Client: My target is the GST C-terminal domain of the Escherichia coli disulfide-bond oxidoreductase YfcG: ETRERAATLQWLFWQVGGLGPMLGQNHHFNHAAPQTIPYAIERYQVETQRLYHVLNKRLENSPWLGGENYSIADIACWPWVNAWTRQRIDLAMYPAVKNWHERIRSRPATGQALLKAQLGDERSDS

My starting design is a 64-residue minibinder: MSAYEYIRELIMKAFEFIVETAKIEKIDKDDLLEVAKLLLKNSKKYDDGFKKYLKEILEIIENN

Modelled complex:
């Protein structure tokens, strides 16, 4: 429990301080910036790929981000990964992330929350 | 829509999803709230955009 809580907190810090802000920048330069800036697009693409690699490495060695149990850390990271197509990520390159994404997407709560938040359904590969 | 407004809307939708999912799953969001508070408390002055981001996250978490 203590080790799982510590891991959960570490991945929450990673999400709030890293994943969210950097993927926000990826979305901005790809979809919202008033002009195309190739340097910025590429810089945030590289950072996005690094973040997905970090996530994939963790999930190769743990069923959930916090450990043996699905936790708030998984919930916090999932909606950012669920936008993978808009981030120009090929999820097939990150098999552990892909599997984790599918496991969470299949939970009834995820579908219900997606509808309420109006985030849409990113299960386009089905 | 401005760059900030786009990112802001994306963040708001993501955290609304997070809070709603935690509620349905009956998973406590207190650790997420604590993390956001600690990051804001330790944020540096020169990073005003990040402070604004954290304040908005906190409002979403606390109001839901």
């Amino acid at each position: 429990e203590t080790r799982e809580r510590a891991a959960t907190l570490q991945w929450l810090f990673w999400q709030v301080g890293g994943l969210g802000p950097m993927l926000g920048q990826n979305h901005h330069f790809n979809h919202a910036a008033p002009q195309t800036i190739p340097y910025a697009i590429e810089r945030y693409q590289v950072e996005t790929q690094r973040l997905y690699h970090v996530l994939n490495k963790r999930l190769e060695n743990s069923p959930w981000l916090g450990g043996e149990n699905y936790s708030i850390a998984d919930i916090a990271c999932w909606p950012w990964v669920n936008a993978w197509t808009r981030q120009r990520i090929d999820l097939a390159m990150y098999p552990a992330v892909k599997n984790w994404h599918e496991r969470i997407r299949s939970r009834p709560a995820t579908g219900q929350a997606l509808l309420k938040a109006q985030l849409g359904d990113e299960r386009s590969d089905s | 829509m401005s760059a900030y407004e786009y990112i802001r809307e994306l963040i708001m939708k993501a955290f609304e999803f997070i809070v709603e999912t935690a509620k349905i799953e009956k998973i406590d969001k207190d650790d997420l709230l604590e993390v956001a508070k600690l990051l804001l408390k330790n944020s540096k002055k020169y990073d005003d955009g990040f402070k604004k981001y954290l304040k908005e996250i906190l409002e979403i978490i606390e109001n839901n």

What does the site look like?

Consultant: It is mostly helical. Binder helix 1 runs from target H27 and H28, across the hydrophobic I75, P79 and W80, to A109 and A113. The following loop meets target Y70 and R107, while helices 2 and 3 lie near target V16. All structures and binding effects here are computed, with none measured.

Client: Each round is compared with the best design so far, the reference. What does A to K at position 14 of the binder do?

Consultant: The modelled interaction gets stronger, and this becomes the reference. In helix 1, alanine touches target P79 and W80. Lysine keeps both, reaches L119, hydrogen-bonds to the P79 backbone and forms a salt bridge with E122. Its length and charge probably both help.

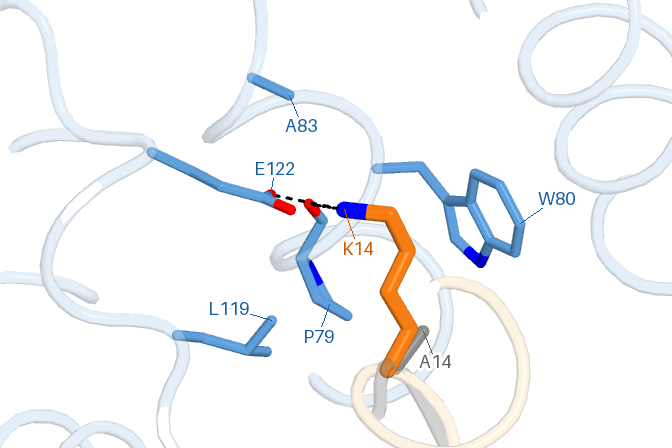
A to K at position 14, with the old side chain gray, the new one orange, and target residues including P79, W80 and E122 blue. Only one of the repeated predictions is pictured each time, with dashes for its possible hydrogen bonds; a bond that most other predictions lack is treated as absent in the text.

Client: And I to V at position 18, a turn further along?

Consultant: It ranks worse. Isoleucine rests against target I75, A76 and P79. Valine, a carbon shorter, loses P79, which suggests it fills this hydrophobic patch less well.

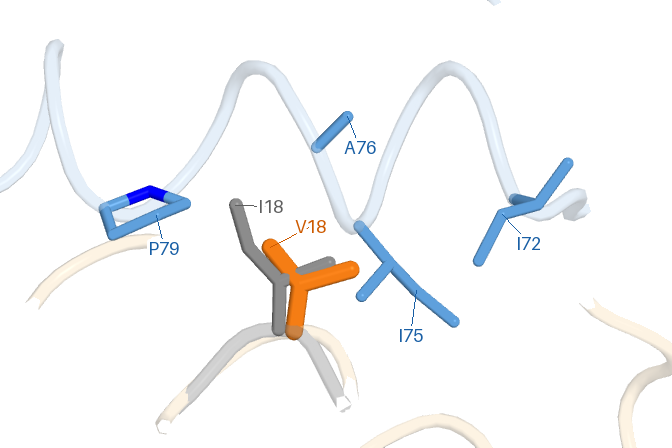
I to V at position 18, with target I75, A76 and P79.

Client: What about T to W at position 21, also in helix 1?

Consultant: The ranking hardly moves, so threonine stays. Threonine meets target I75, while tryptophan also reaches W78, P79, I104, T110 and A113. There seems to be room for a large ring, but filling it brings no predicted gain.

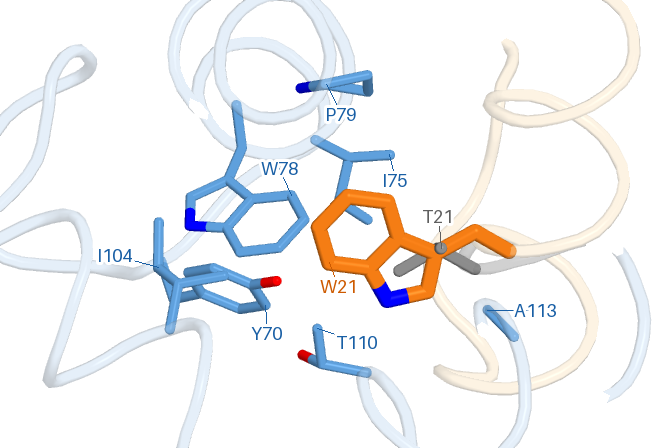
T to W at position 21, with target I75, W78, P79 and T110.

Client: In helix 3, how does I to Y at position 57 fare?

Consultant: The modelled interaction gets weaker. Isoleucine only grazes target V16, and tyrosine sits more fully against it, so the local contacts don't explain the decline.

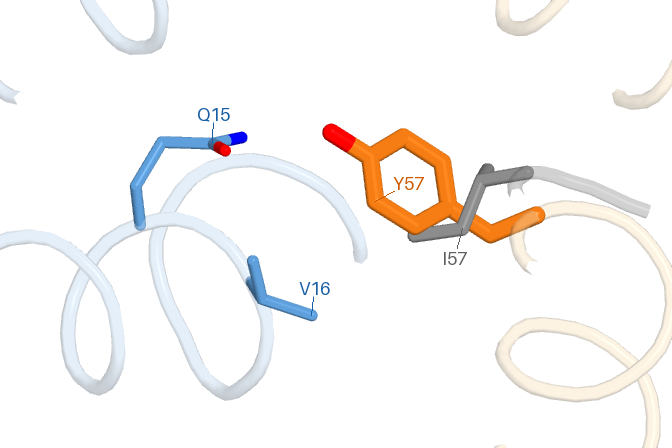
I to Y at position 57, with target Q15 and V16.

Client: Suppose F to Y at position 17 comes with D to A at position 31?

Consultant: Together they rank about level with the reference, and neither is kept. In helix 1, tyrosine retains phenylalanine's target neighbours, including W78, P79 and L114. In helix 2, alanine gives up aspartate's salt bridge to target R5. That bridge may be dispensable, though the substitutions could offset each other.

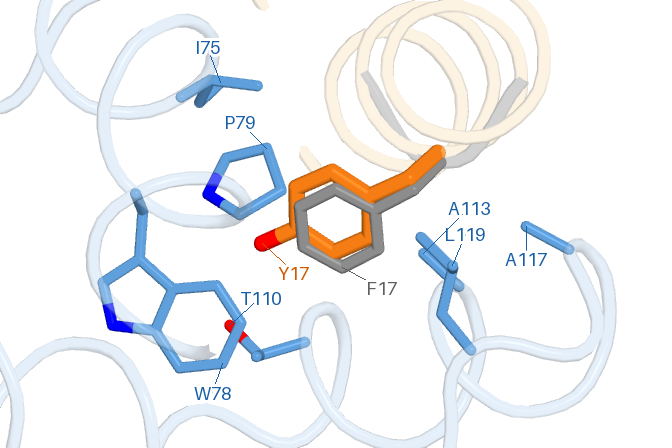
F to Y at position 17, with target W78, P79, T110 and A113.

Client: What happens with F to I at position 15?

Consultant: That ranks worse. This helix 1 phenylalanine brushes target Q15 and W80, whereas isoleucine makes no consistent contact. The ring may support the binder's own fold, but such faint contacts leave the cause uncertain.

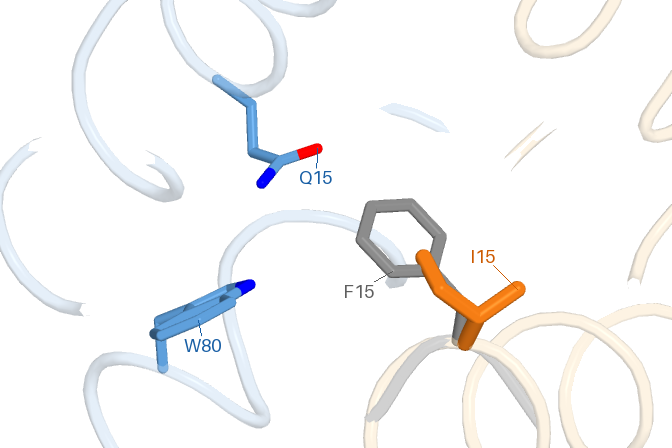
F to I at position 15, with target Q15 and W80.

Client: And I to L at position 7, early in helix 1?

Consultant: The modelled interaction is essentially unchanged, and isoleucine stays. Leucine trades target H27, H28 and A32 for G24, so either aliphatic shape appears acceptable.

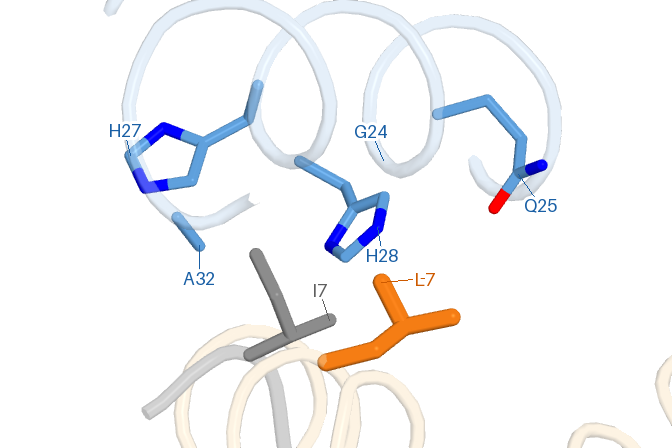
I to L at position 7, with target G24, H27, H28 and A32.

Client: In the loop, what does E to K at position 25 do?

Consultant: It ranks far worse. Glutamate lies against target Y70 and A109 and forms a salt bridge with R107. With lysine, the binder can't be placed reliably. A likely reason is that a positive charge now faces arginine, turning attraction into repulsion.

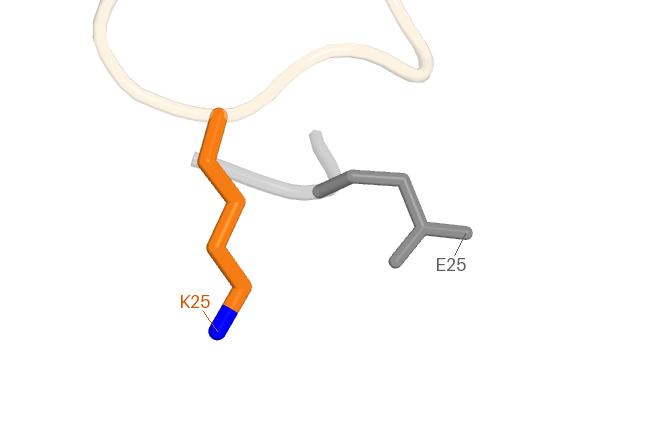
E to K at position 25, with the old binder laid onto the new pose and no target residue near enough to draw.

Client: And I to E at position 27, in the same loop?

Consultant: The modelled interaction weakens. Isoleucine nestles among target Y70, S71, I72 and I75, and glutamate keeps only S71 and I75. A carboxylate is costly to remove from water and probably suits this largely nonpolar patch poorly.

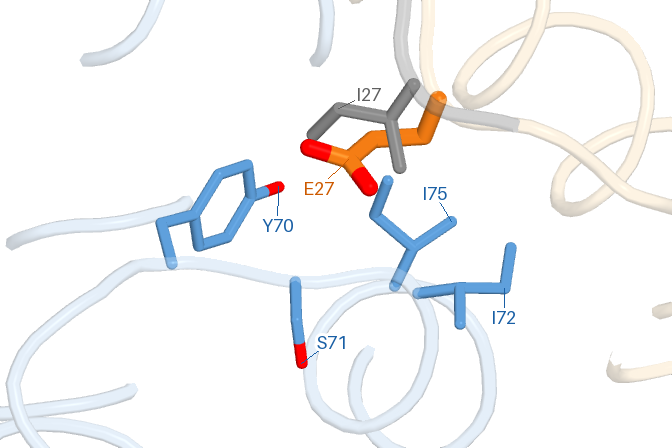
I to E at position 27, with target Y70, S71, I72 and I75.

Client: Back in helix 1, what about Y to W at position 6?

Consultant: It roughly ties, leaving the reference as it is. Tyrosine hydrogen-bonds to target H27 and touches A32. Tryptophan lies against H28 and A32 as the binder shifts, so that hydrogen bond doesn't look essential.

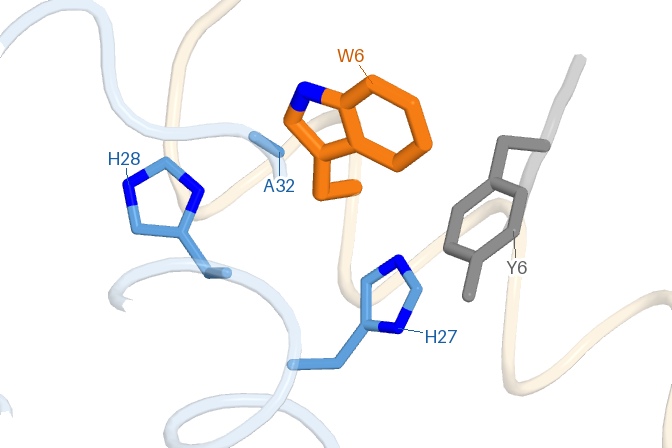
Y to W at position 6, with target H27, H28 and A32 and the old binder laid onto the new pose.

Client: How does A to V at position 3 compare?

Consultant: This round ranks worse. At the tip of helix 1, alanine touches target A32, while valine meets H28, and binder Y6 loses its hydrogen bond to target H27. Similar rearrangements occur in neutral rounds, so they don't account for the result.

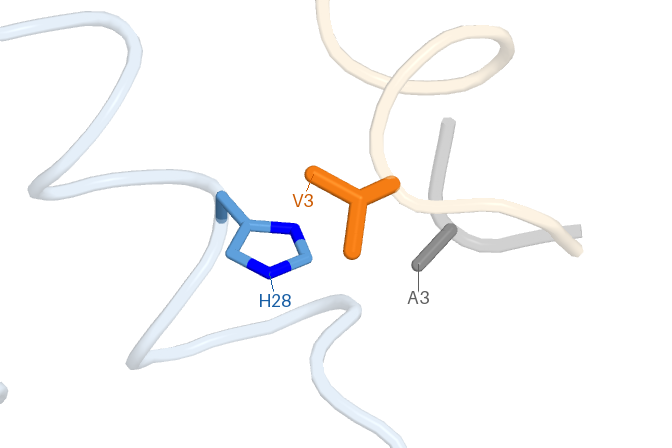
A to V at position 3, with target H28 and the old binder laid onto the new pose.

Client: What comes of I to M at position 11?

Consultant: The modelled interaction gets slightly stronger, and methionine joins K14 in the reference. Both side chains only skim target W80, but the pose moves, bringing binder A3 and Y6 against target H28. Flexible, unbranched methionine may let helix 1 settle differently.

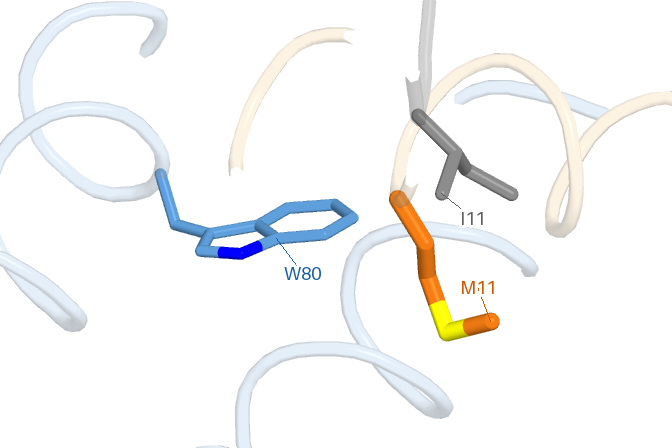
I to M at position 11, with target W80.

Client: On that reference, what about I to T at position 18?

Consultant: It ranks worse. Both residues touch target I75 and A76, but the binder shifts, and its F17 and I27 lose target I75. A smaller, polar side chain may fit less well in this setting.

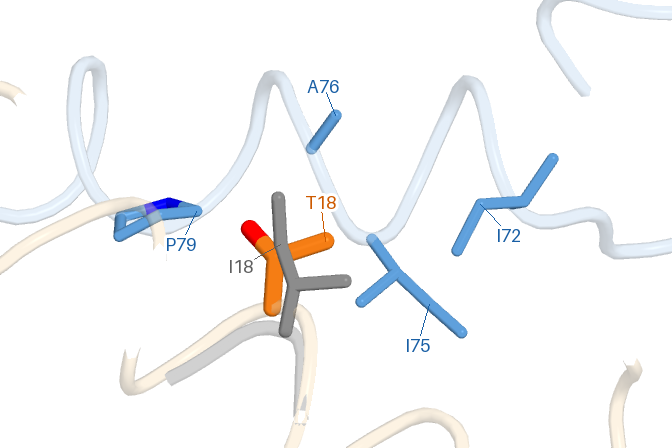
I to T at position 18, with target I72, I75, A76 and P79.

Client: And E to K at position 16 together with L to I at position 38?

Consultant: The pair ranks slightly better, and both are carried forward. In helix 1, glutamate touches target A117, and lysine adds K116, presumably through its hydrocarbon stem since both are positive. In helix 2, isoleucine keeps leucine's contacts with target L12 and V16 and adds F13. Neither substitution can be credited alone.

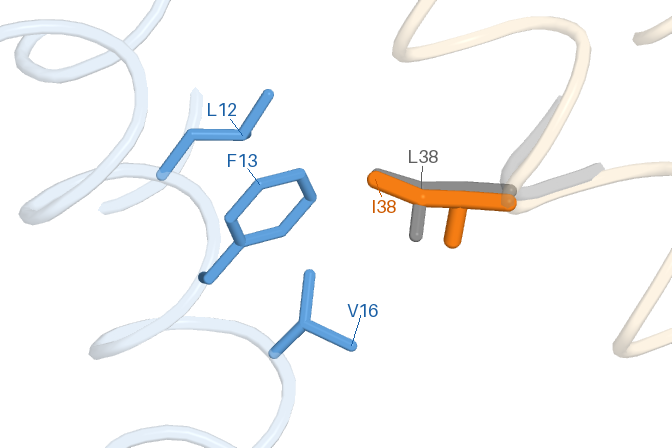
L to I at position 38, with target L12, F13 and V16.

Client: With those in place, what does I to T at position 18 do?

Consultant: This time the modelled interaction holds about steady, and isoleucine stays. Threonine again preserves the contacts with target I75 and A76. Its cost seems to depend on the surrounding sequence, though the contacts don't show why.

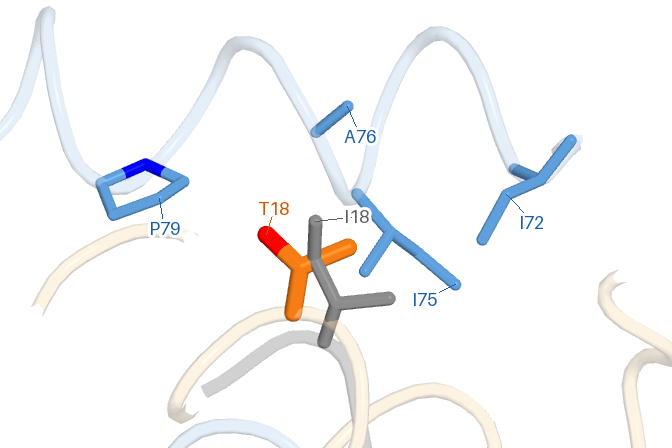
I to T at position 18, with target I72, I75, A76 and P79.

Client: What about Y to Q at position 4 plus T to V at position 21?

Consultant: The modelled interaction gets much weaker. Neither residue at position 4 has a lasting target contact, and valine keeps threonine's contact with target I75 while adding A113. Binder K13 and K16 lose contacts, but they also do in the neutral round just before. The drop is unexplained and can't be assigned to either helix 1 substitution.

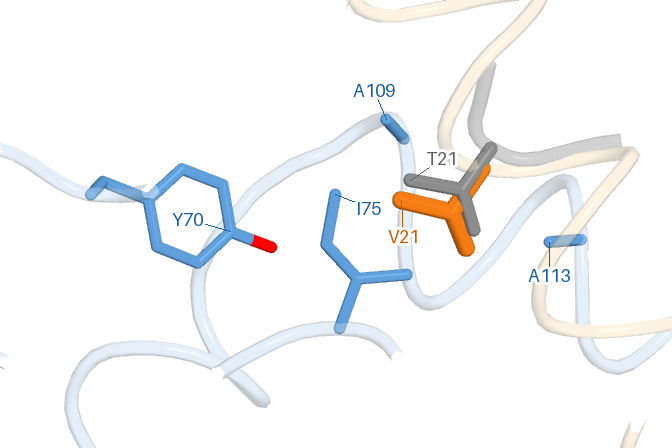
T to V at position 21, with target Y70, I75, A109 and A113.

Client: And D to N at position 30, in helix 2?

Consultant: It ranks much the same and isn't kept. Aspartate is only marginally in contact with target R5, while asparagine hydrogen-bonds to it through the binder's backbone. The negative charge here appears unnecessary.

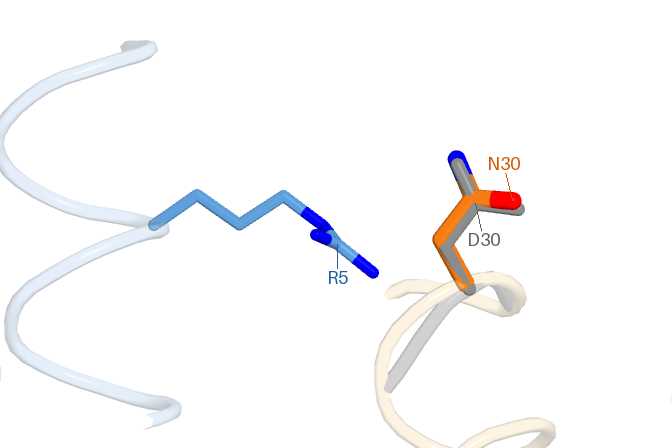
D to N at position 30, with target R5.

Client: Which design is best overall?

Consultant: The one combining I to M at position 11, A to K at position 14, E to K at position 16 and L to I at position 38. It ranks far better than the start, and its interface is predicted with confidence.

Its sequence is: MSAYEYIRELMMKKFKFIVETAKIEKIDKDDLLEVAKILLKNSKKYDDGFKKYLKEILEIIENN

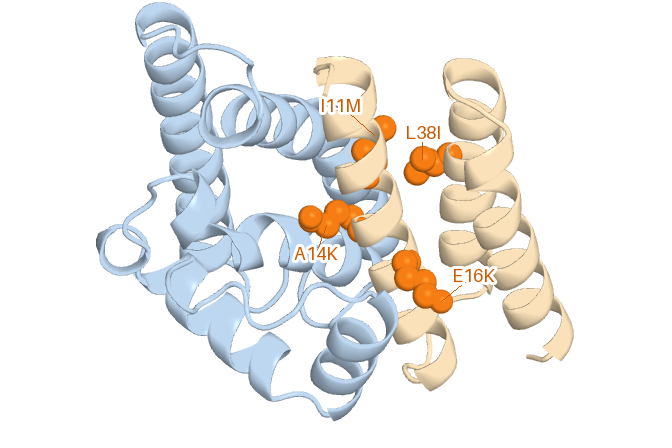
The final complex, with the target pale blue, the binder pale orange and the side chains that differ from the start as orange spheres.

Client: So what does this target want from a binder?

Consultant: The predictions favor a hydrophobic face over target I75 to W80: an aromatic ring at binder position 17 and isoleucine at 18 and 27. They favor glutamate at 25, opposite target R107, and lysine at 14, alongside target P79, W80 and L119. That lysine's salt bridge is absent from the final interface, so its reach may matter as much as its charge. Smaller gains come from methionine at 11 and from lysine at 16 paired with isoleucine at 38, which covers target L12, F13 and V16.

Binder position 6 tolerates tryptophan, 7 leucine, 21 tryptophan and 30 asparagine, without predicted benefit. The predictions argue most against lysine at 25 and against glutamine at 4 combined with valine at 21. They also disfavor glutamate at 27, valine at 3, isoleucine at 15 and tyrosine at 57, and the smaller side chains tried at 18 never help. Extra contacts alone don't guarantee a stronger modelled interaction.